Reading the interface between a nanobody and YhbY

A methionine, oily and flexible, sat on a helix among acidic and polar neighbors at the chosen site on YhbY, a ribosome assembly RNA-binding protein from Legionellales. The binder was a nanobody, numbered here sequentially along its chain, as is the target. Every structure, and every gain, loss or lack of change described below, was estimated by computer rather than measured.

Target sequence: MNKEQLLQLKKNAHHLKPVILIGQKGLSDAVMNETDVALNAHECIKVKVSGCERDERPMIINTLCESLNATLIDTIGHIAVIYRKNDKKSR

Starting nanobody: QVQLQESGGGLVQPGGSLRLSCAASGLTSSIKIMGWFRQAPGKEREFVAMIVTRVSPTDYADSVKGRFTISRDNGKNTVYLQMDSLKPEDTAVYYCAAAPVVYGSYRRPERYDSWGQGTQVTVSS

Modelled complex:
């Protein structure tokens, strides 16, 4: 992903509402499946990460992204913006 | 049920190295996270390091960053803790722990439902 694409995704993501909520139960199978479905449908989504300490949040976000082959676009407080291109959707 | 067995503890000089191992058996396909905790006499059990079992992320307590490395054997459900530049402050019983979910607050021992019996590490002149 080049710098121009990244900047455009950040601008567009600013107005999105959180789609996925991750609480104290963490990266459950339900959360992982819900996030995968949301990425397939929208490609770029907001994830609110609560129920963990601030210094643990990066590990949770990195685990989510690596598990789902998604790219971290931006973080704003407890919100991670993540992206995964769906080539079939671009038709 | 998951059973955990630690090994590799012992007595070592300051500045020395040890490698701890934790072998998991039983319902190992359920494990999503493995970690190391330690407990010195009169102190609470404290977080040392963790690894997610199927992807890359790891985390470390600030006191061990740069000196300790957690890793795993993909084929055996075995986790290692390579401990370098050991200090007397590292003296403790080291415990392996496992959980079926990467929970929030994974640095808290209460988030882990399987524990080994512990292995003693003593760093002394």
């Amino acid at each position: 992903m080049n710098k121009e694409q990244l900047l455009q995704l950040k601008k567009n993501a600013h107005h999105l509402k959180p789609v996925i909520l991750i609480g104290q139960k963490g990266l459950s199978d339900a959360v992982m499946n819900e996030t995968d479905v949301a990425l397939n449908a929208h490609e770029c989504i907001k994830v609110k990460v609560s129920g963990c300490e601030r210094d643990e949040r990066p590990m949770i976000i990195n685990t989510l992204c690596e598990s789902l082959n998604a790219t971290l676009i931006d973080t704003i407080g407890h919100i991670a913006v993540i992206y995964r291109k769906n080539d079939k959707k671009s038709r | 049920q998951v059973q955990l067995q630690e090994s590799g503890g012992g007595l070592v000089q300051p500045g020395g190295s040890l490698r701890l191992s934790c072998a998991a058996s039983g319902l190992t396909s359920s494990i999503k996270i493995m970690g190391w905790f330690r407990q010195a006499p009169g102190k609470e059990r404290e977080f040392v390091a963790m690894i997610v079992t199927r992807v890359s992320p790891t985390d470390y307590a600030d006191s061990v960053k740069g000196r300790f490395t957690i890793s795993r054997d993909n084929g055996k459900n075995t986790v290692y803790l390579q401990m370098d530049s050991l200090k007397p402050e590292d003296t403790a019983v080291y415990y392996c722990a496992a959980a079926p979910v990467v929970y929030g607050s994974y640095r808290r021992p209460e988030r882990y439902d399987s524990w080994g019996q512990g292995t003693q590490v003593t760093v002394s002149s």

In the starting model, the binder's CDR2 loop lay along the target's Met59, Asn62, Thr63 and Glu66. CDR3 reached the beginning of that helix, at Asp55 and Glu56, and a target loop running from Gln24 to Leu27. Each variant was built on the best design so far, the incumbent, and compared with it. Swapped residues always belong to the binder.

The first variant, Tyr106→Gly in CDR3, brought a large predicted loss. The tyrosine had rested against the target's Glu56, Met59 and Ile60, while its backbone hydrogen-bonded to Glu56. Glycine has no side chain to cover that surface, and the variant could not be placed reliably on the target.

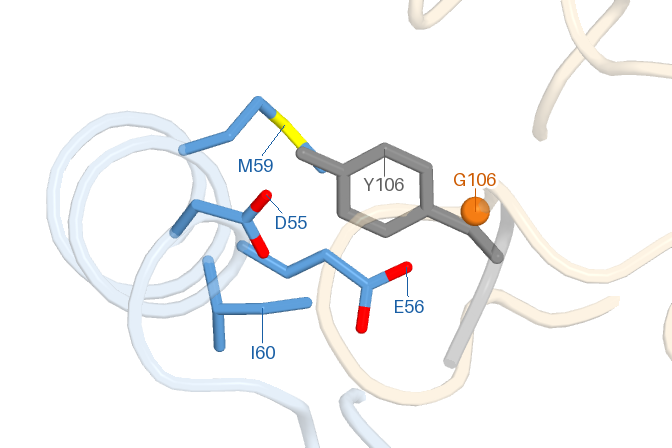
Tyr106→Gly laid onto the earlier pose, with the old side chain gray, the new residue orange, and target Asp55, Glu56, Met59 and Ile60 blue. In every panel, a dashed line is a polar contact in that particular model; the text counts only contacts that most of the models share.

Arg108→Gln, also in CDR3, was predicted to be harmful. The arginine had only grazed the target's Glu53, yet the modelled complex became uncertain without it. So faint a contact explains little, although a positive charge may have suited this acidic patch.

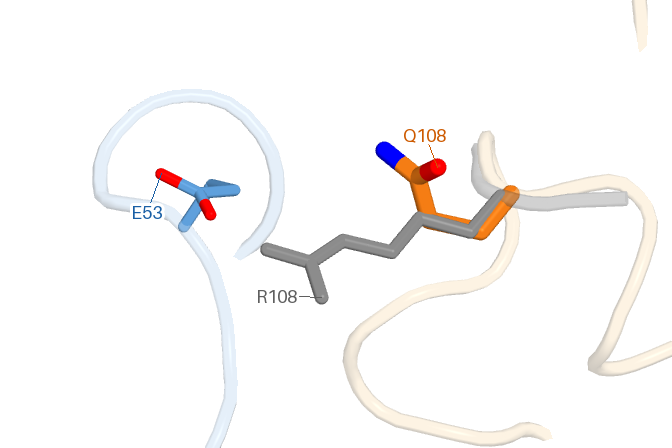
Arg108→Gln near target Glu53.

With Val102→Glu in CDR3, computed binding went down sharply. Valine had paired backbone to backbone with the target's Leu27 and leaned on that residue. Glutamate yielded no dependable pose, plausibly because a charge is costly to bury beside a leucine.

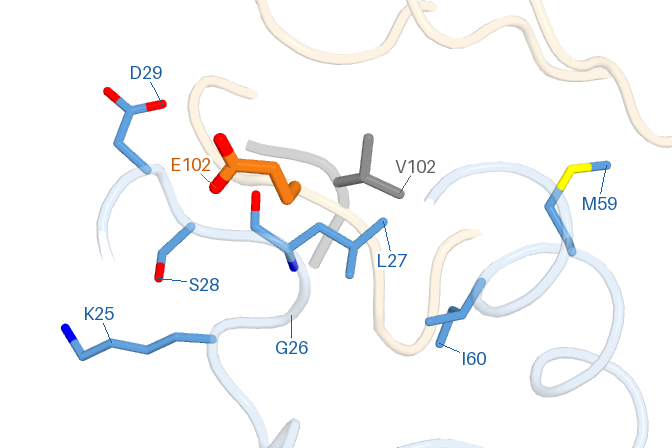
Val102→Glu beside target Leu27, Met59 and Ile60.

Tyr106→Ala was predicted to be strongly deleterious, and it left the pose unresolved. Alanine is less flexible than glycine, so added floppiness was unlikely to be the whole story at this position. The missing ring over the target's Glu56, Met59 and Ile60 seemed the better explanation.

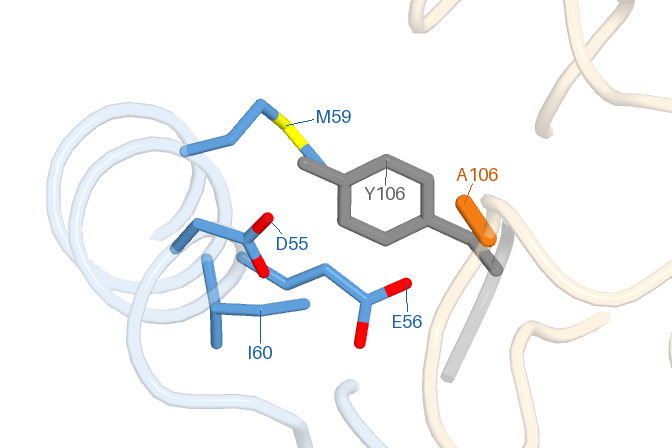
Tyr106→Ala laid onto the earlier pose, with target Glu56, Met59 and Ile60.

Ser105→Gly in CDR3 gave a predicted gain and became the incumbent. Serine had merely brushed the target's Gly51, Cys52 and Glu56, whereas glycine made a backbone hydrogen bond to Glu56. Dropping the side chain perhaps let the loop settle into that bond. Elsewhere, the binder's Pro57 lost touch with the target's Glu66.

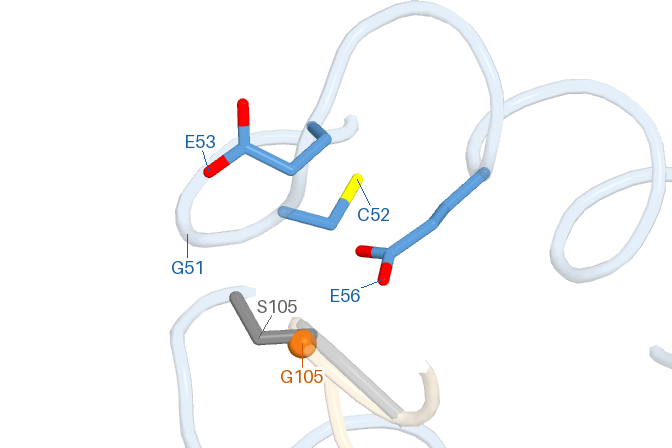
Ser105→Gly with target Gly51, Cys52, Glu53 and Glu56.

Thr28→Ile in CDR1 was predicted to be neutral and was not kept. Neither residue made lasting contact with the target, so the more hydrophobic side chain had nothing there to bury itself against.

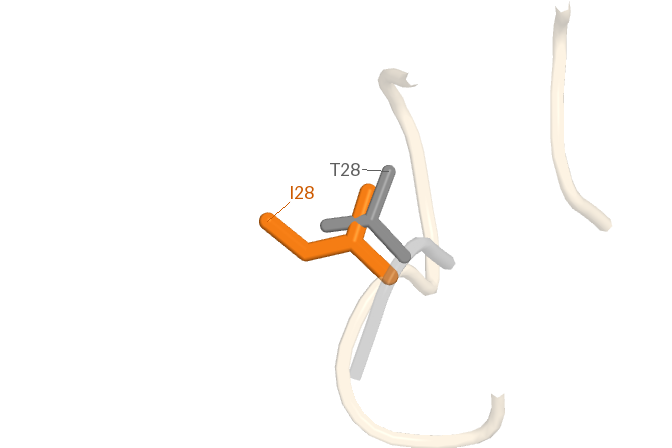
Thr28→Ile, with no target residue close enough to draw.

Computed binding went down with Ser56→Ala in CDR2. Serine had hydrogen-bonded to the target's Glu66 through both its backbone and its hydroxyl, a good partner for a carboxylate. Alanine hardly reached Glu66, and renewed packing there by the binder's Pro57 apparently did not compensate.

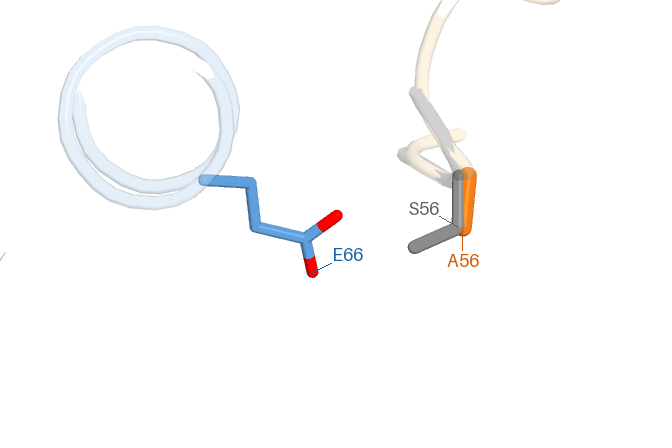
Ser56→Ala facing target Glu66.

Tyr106→Glu was predicted to be very harmful. In the incumbent, the tyrosine lay against the target's Glu56 and Met59 and kept its backbone bond to Glu56. Glutamate gave no trustworthy pose. It lacked the ring, and its charge was probably repelled by the target's Asp55 and Glu56.

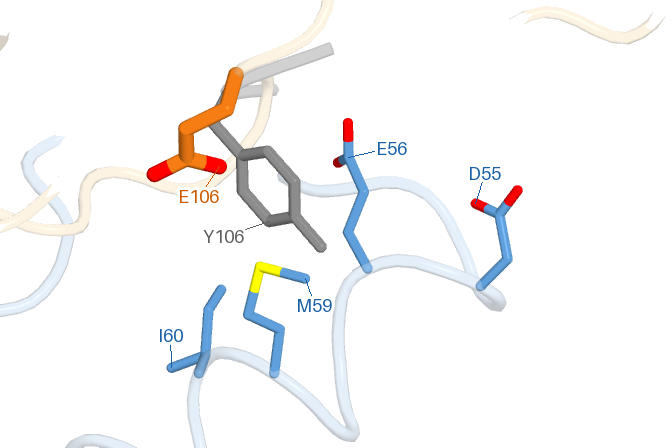
Tyr106→Glu near target Asp55, Glu56, Met59 and Ile60.

Gly105→Ser and Tyr106→Ile together produced a large predicted loss. Both original residues had bonded through their backbones to the target's Glu56, and the variant had no convincing placement. Serine had been tolerated in the starting design, so suspicion fell on isoleucine, hydrophobic but branched rather than flat. The pair could not settle the matter, however.

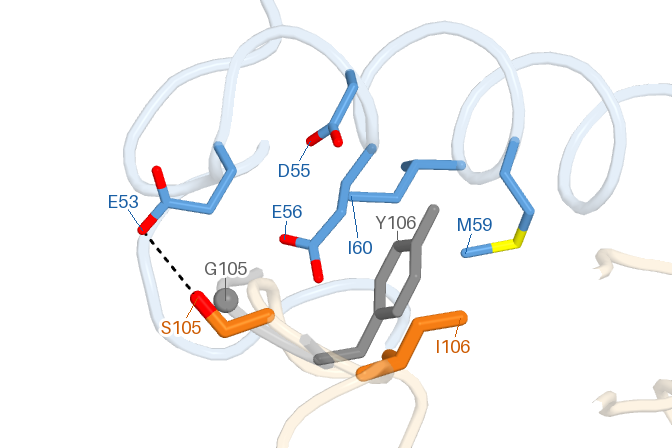
Gly105→Ser and Tyr106→Ile with target Glu53, Asp55, Glu56, Met59 and Ile60.

Val102→Met was predicted to be harmless, though not enough to displace the incumbent. Methionine preserved valine's backbone bond and packing with the target's Leu27, and extended to Met59, Ile60 and Thr63. Meanwhile the binder's Met50 lost contact with Met59, which may have offset the wider reach. Set beside the glutamate result, this suggested that nonpolar character mattered more here than length.

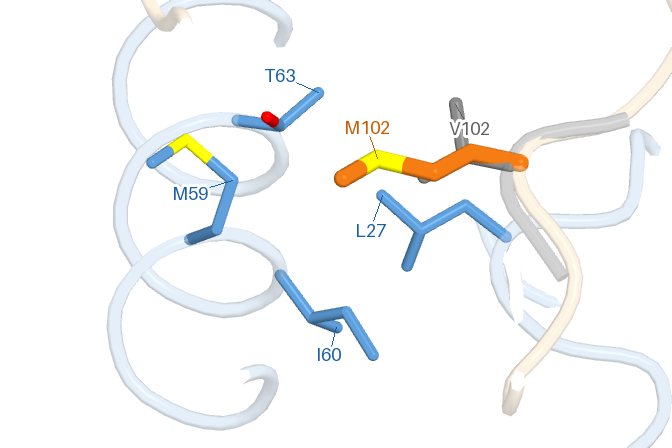
Val102→Met among target Leu27, Met59, Ile60 and Thr63.

For Met50→Trp in CDR2, computed binding dropped steeply. The binder's methionine had nestled against the target's Met59, but with tryptophan no well-defined complex emerged. A broad, rigid ring presumably could not fit where a pliable chain had.

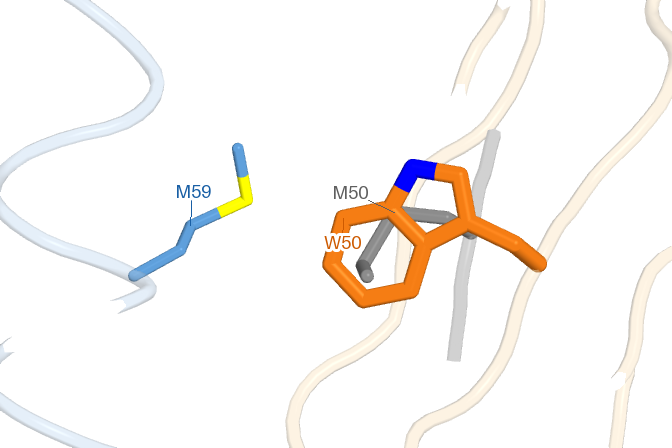
Met50→Trp next to target Met59.

Val55→Tyr in CDR2 was predicted to be highly deleterious. Valine had touched the target's Glu66, and tyrosine touched both Glu66 and Ser67. However, the binder's Ser56 lost its hydrogen bonds to Glu66, suggesting that the bulky neighbor had pushed it out of position.

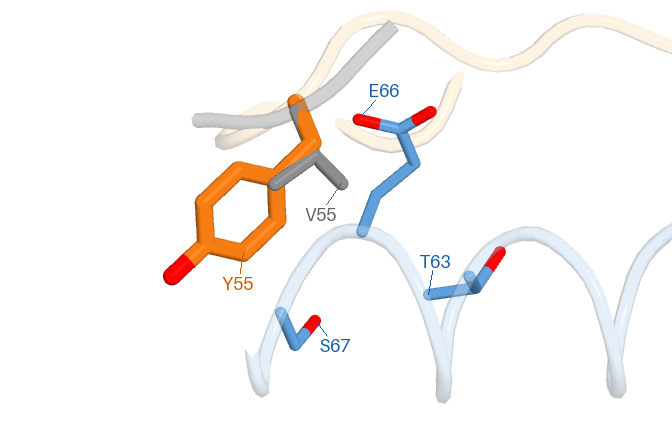
Val55→Tyr with target Thr63, Glu66 and Ser67.

Pro57→His in CDR2 meant a predicted loss. Proline had lain across the target's Met59, Asn62 and Thr63. Histidine packed against Met59, Asn62 and Glu66 and hydrogen-bonded to Thr63 and Glu66. Again the binder's Ser56 gave up its bonds to Glu66, and the new ones seemed a poor exchange.

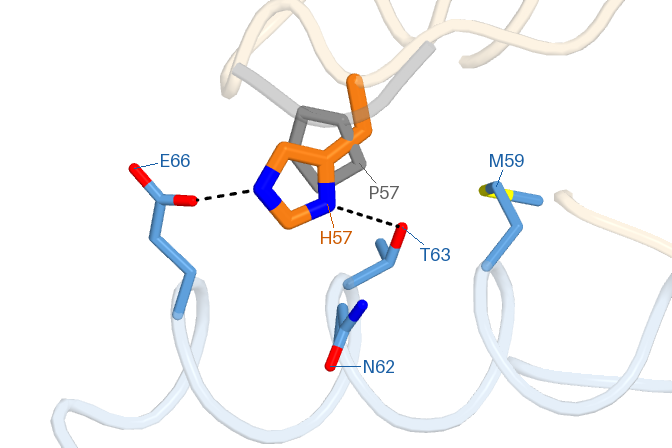
Pro57→His against target Met59, Asn62, Thr63 and Glu66.

The combination of Ser56→Thr and Pro57→Gln was predicted to be beneficial and became the incumbent. Threonine retained serine's hydrogen bonds to the target's Glu66 and added packing against it. Glutamine covered Met59, Asn62 and Thr63 as proline had, and also hydrogen-bonded to Glu66. Unlike the histidine variant, this one added bonds while keeping those from position 56, a plausible reason for the gain. Neither swap could be credited alone.

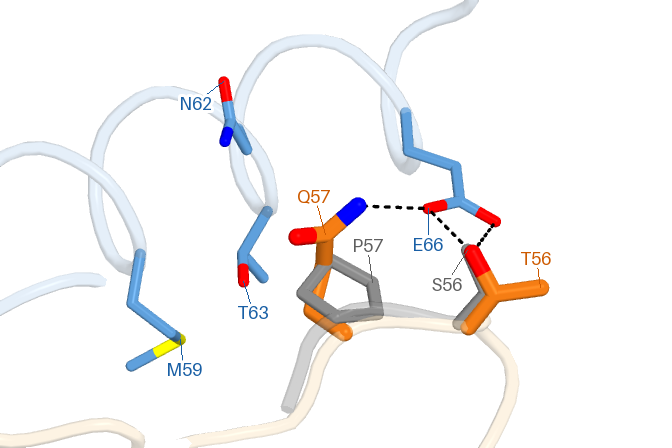
Ser56→Thr and Pro57→Gln with target Met59, Asn62, Thr63 and Glu66.

Ile33→Ser in CDR1 left computed binding about where it was, and the incumbent stayed. Neither side chain engaged the target consistently. A salt bridge that the incumbent made between its Arg108 and the target's Glu53 disappeared, without evident cost.

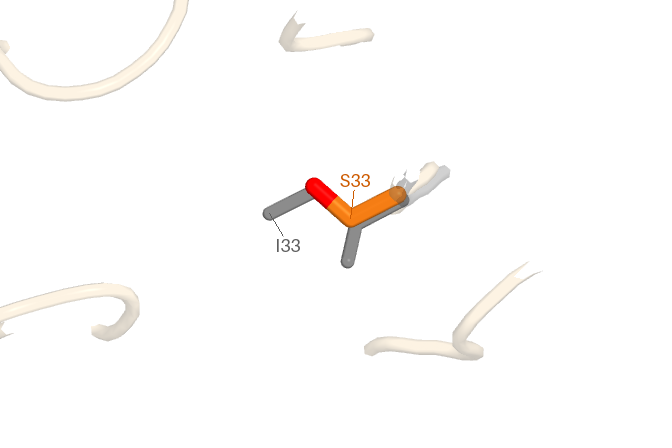
Ile33→Ser, with no target residue near enough to show.

Tyr103→Arg in CDR3 was predicted to be helpful and was carried forward. Arginine packed against the target's Lys25 as tyrosine had, despite their like charges. The binder's Val102 gained contact with Met59 and Thr63. In exchange, its Gly104 lost a backbone bond to the target's Gln24, and its Tyr106 lost both the backbone bond to Glu56 and contact with Ile60. The loop may have shifted into a better fit, but the contacts did not clearly explain the gain.

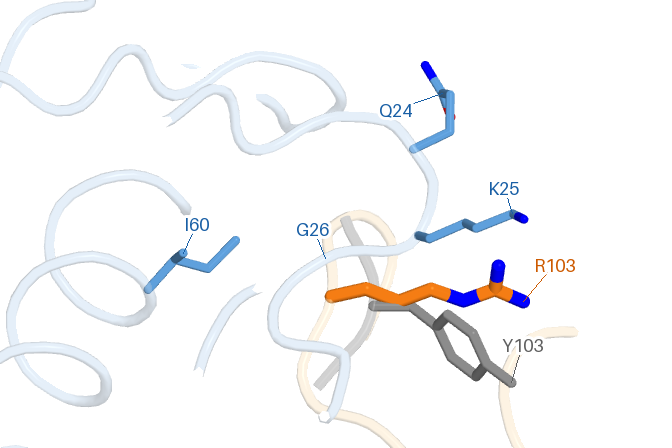
Tyr103→Arg near target Gln24, Lys25, Gly26 and Ile60.

Val52→Asp in CDR2, with Arg107→Gln in CDR3, sent computed binding far down. Aspartate replaced valine's packing on the target's Thr63 with a hydrogen bond, while glutamine forfeited arginine's salt bridge to Asp55 and found no stable partner. The binder's Gln57 gained hydrogen bonds to Asn62, Thr63 and the backbone of Met59, but its Thr56 lost those to Glu66 and its Val55 left Ser67. Either swap, or both, could have been responsible.

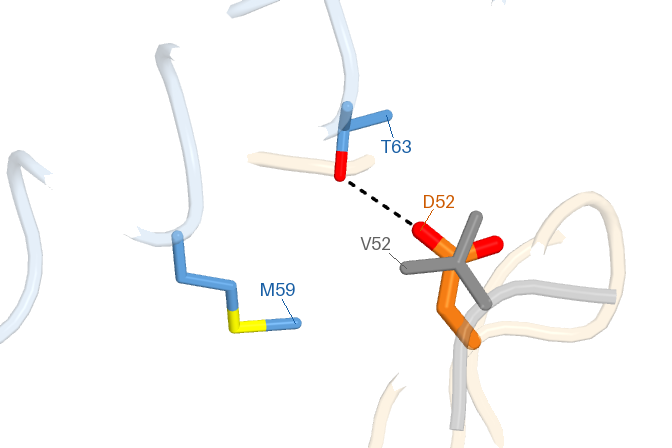
Val52→Asp beside target Met59 and Thr63.

The best design overall carried Ser56→Thr, Pro57→Gln, Tyr103→Arg and Ser105→Gly. It showed a large predicted gain over the start, and its interface was modelled with confidence.

Final nanobody: QVQLQESGGGLVQPGGSLRLSCAASGLTSSIKIMGWFRQAPGKEREFVAMIVTRVTQTDYADSVKGRFTISRDNGKNTVYLQMDSLKPEDTAVYYCAAAPVVRGGYRRPERYDSWGQGTQVTVSS

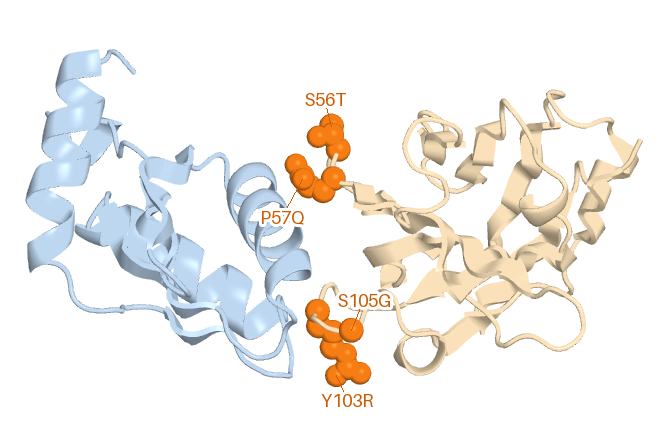
The whole final complex, with the target pale blue, the binder pale orange, and side chains that differ from the start as orange spheres.

The predictions favored a binder that surrounded the target's Met59 with well-fitted side chains: an aromatic tyrosine at 106, a flexible methionine at 50, and a nonpolar residue at 102 whose backbone paired with Leu27. The target's acidic residues were best met with hydrogen-bond donors and positive charge. Glycine at 105 offered its backbone to Glu56, and threonine at 56 with glutamine at 57 engaged Glu66. Arginine was preferred at 103 and 108, and the best design kept Arg107 against Asp55 and Val52 against Thr63, although neither was tested alone.

The predictions disfavored losing the ring at 106, putting a negative charge at 102 or 106, and adding a bulky aromatic at 50 or 55. They also went against every variant that broke the hydrogen bonds between position 56 and the target's Glu66, even when new contacts formed nearby.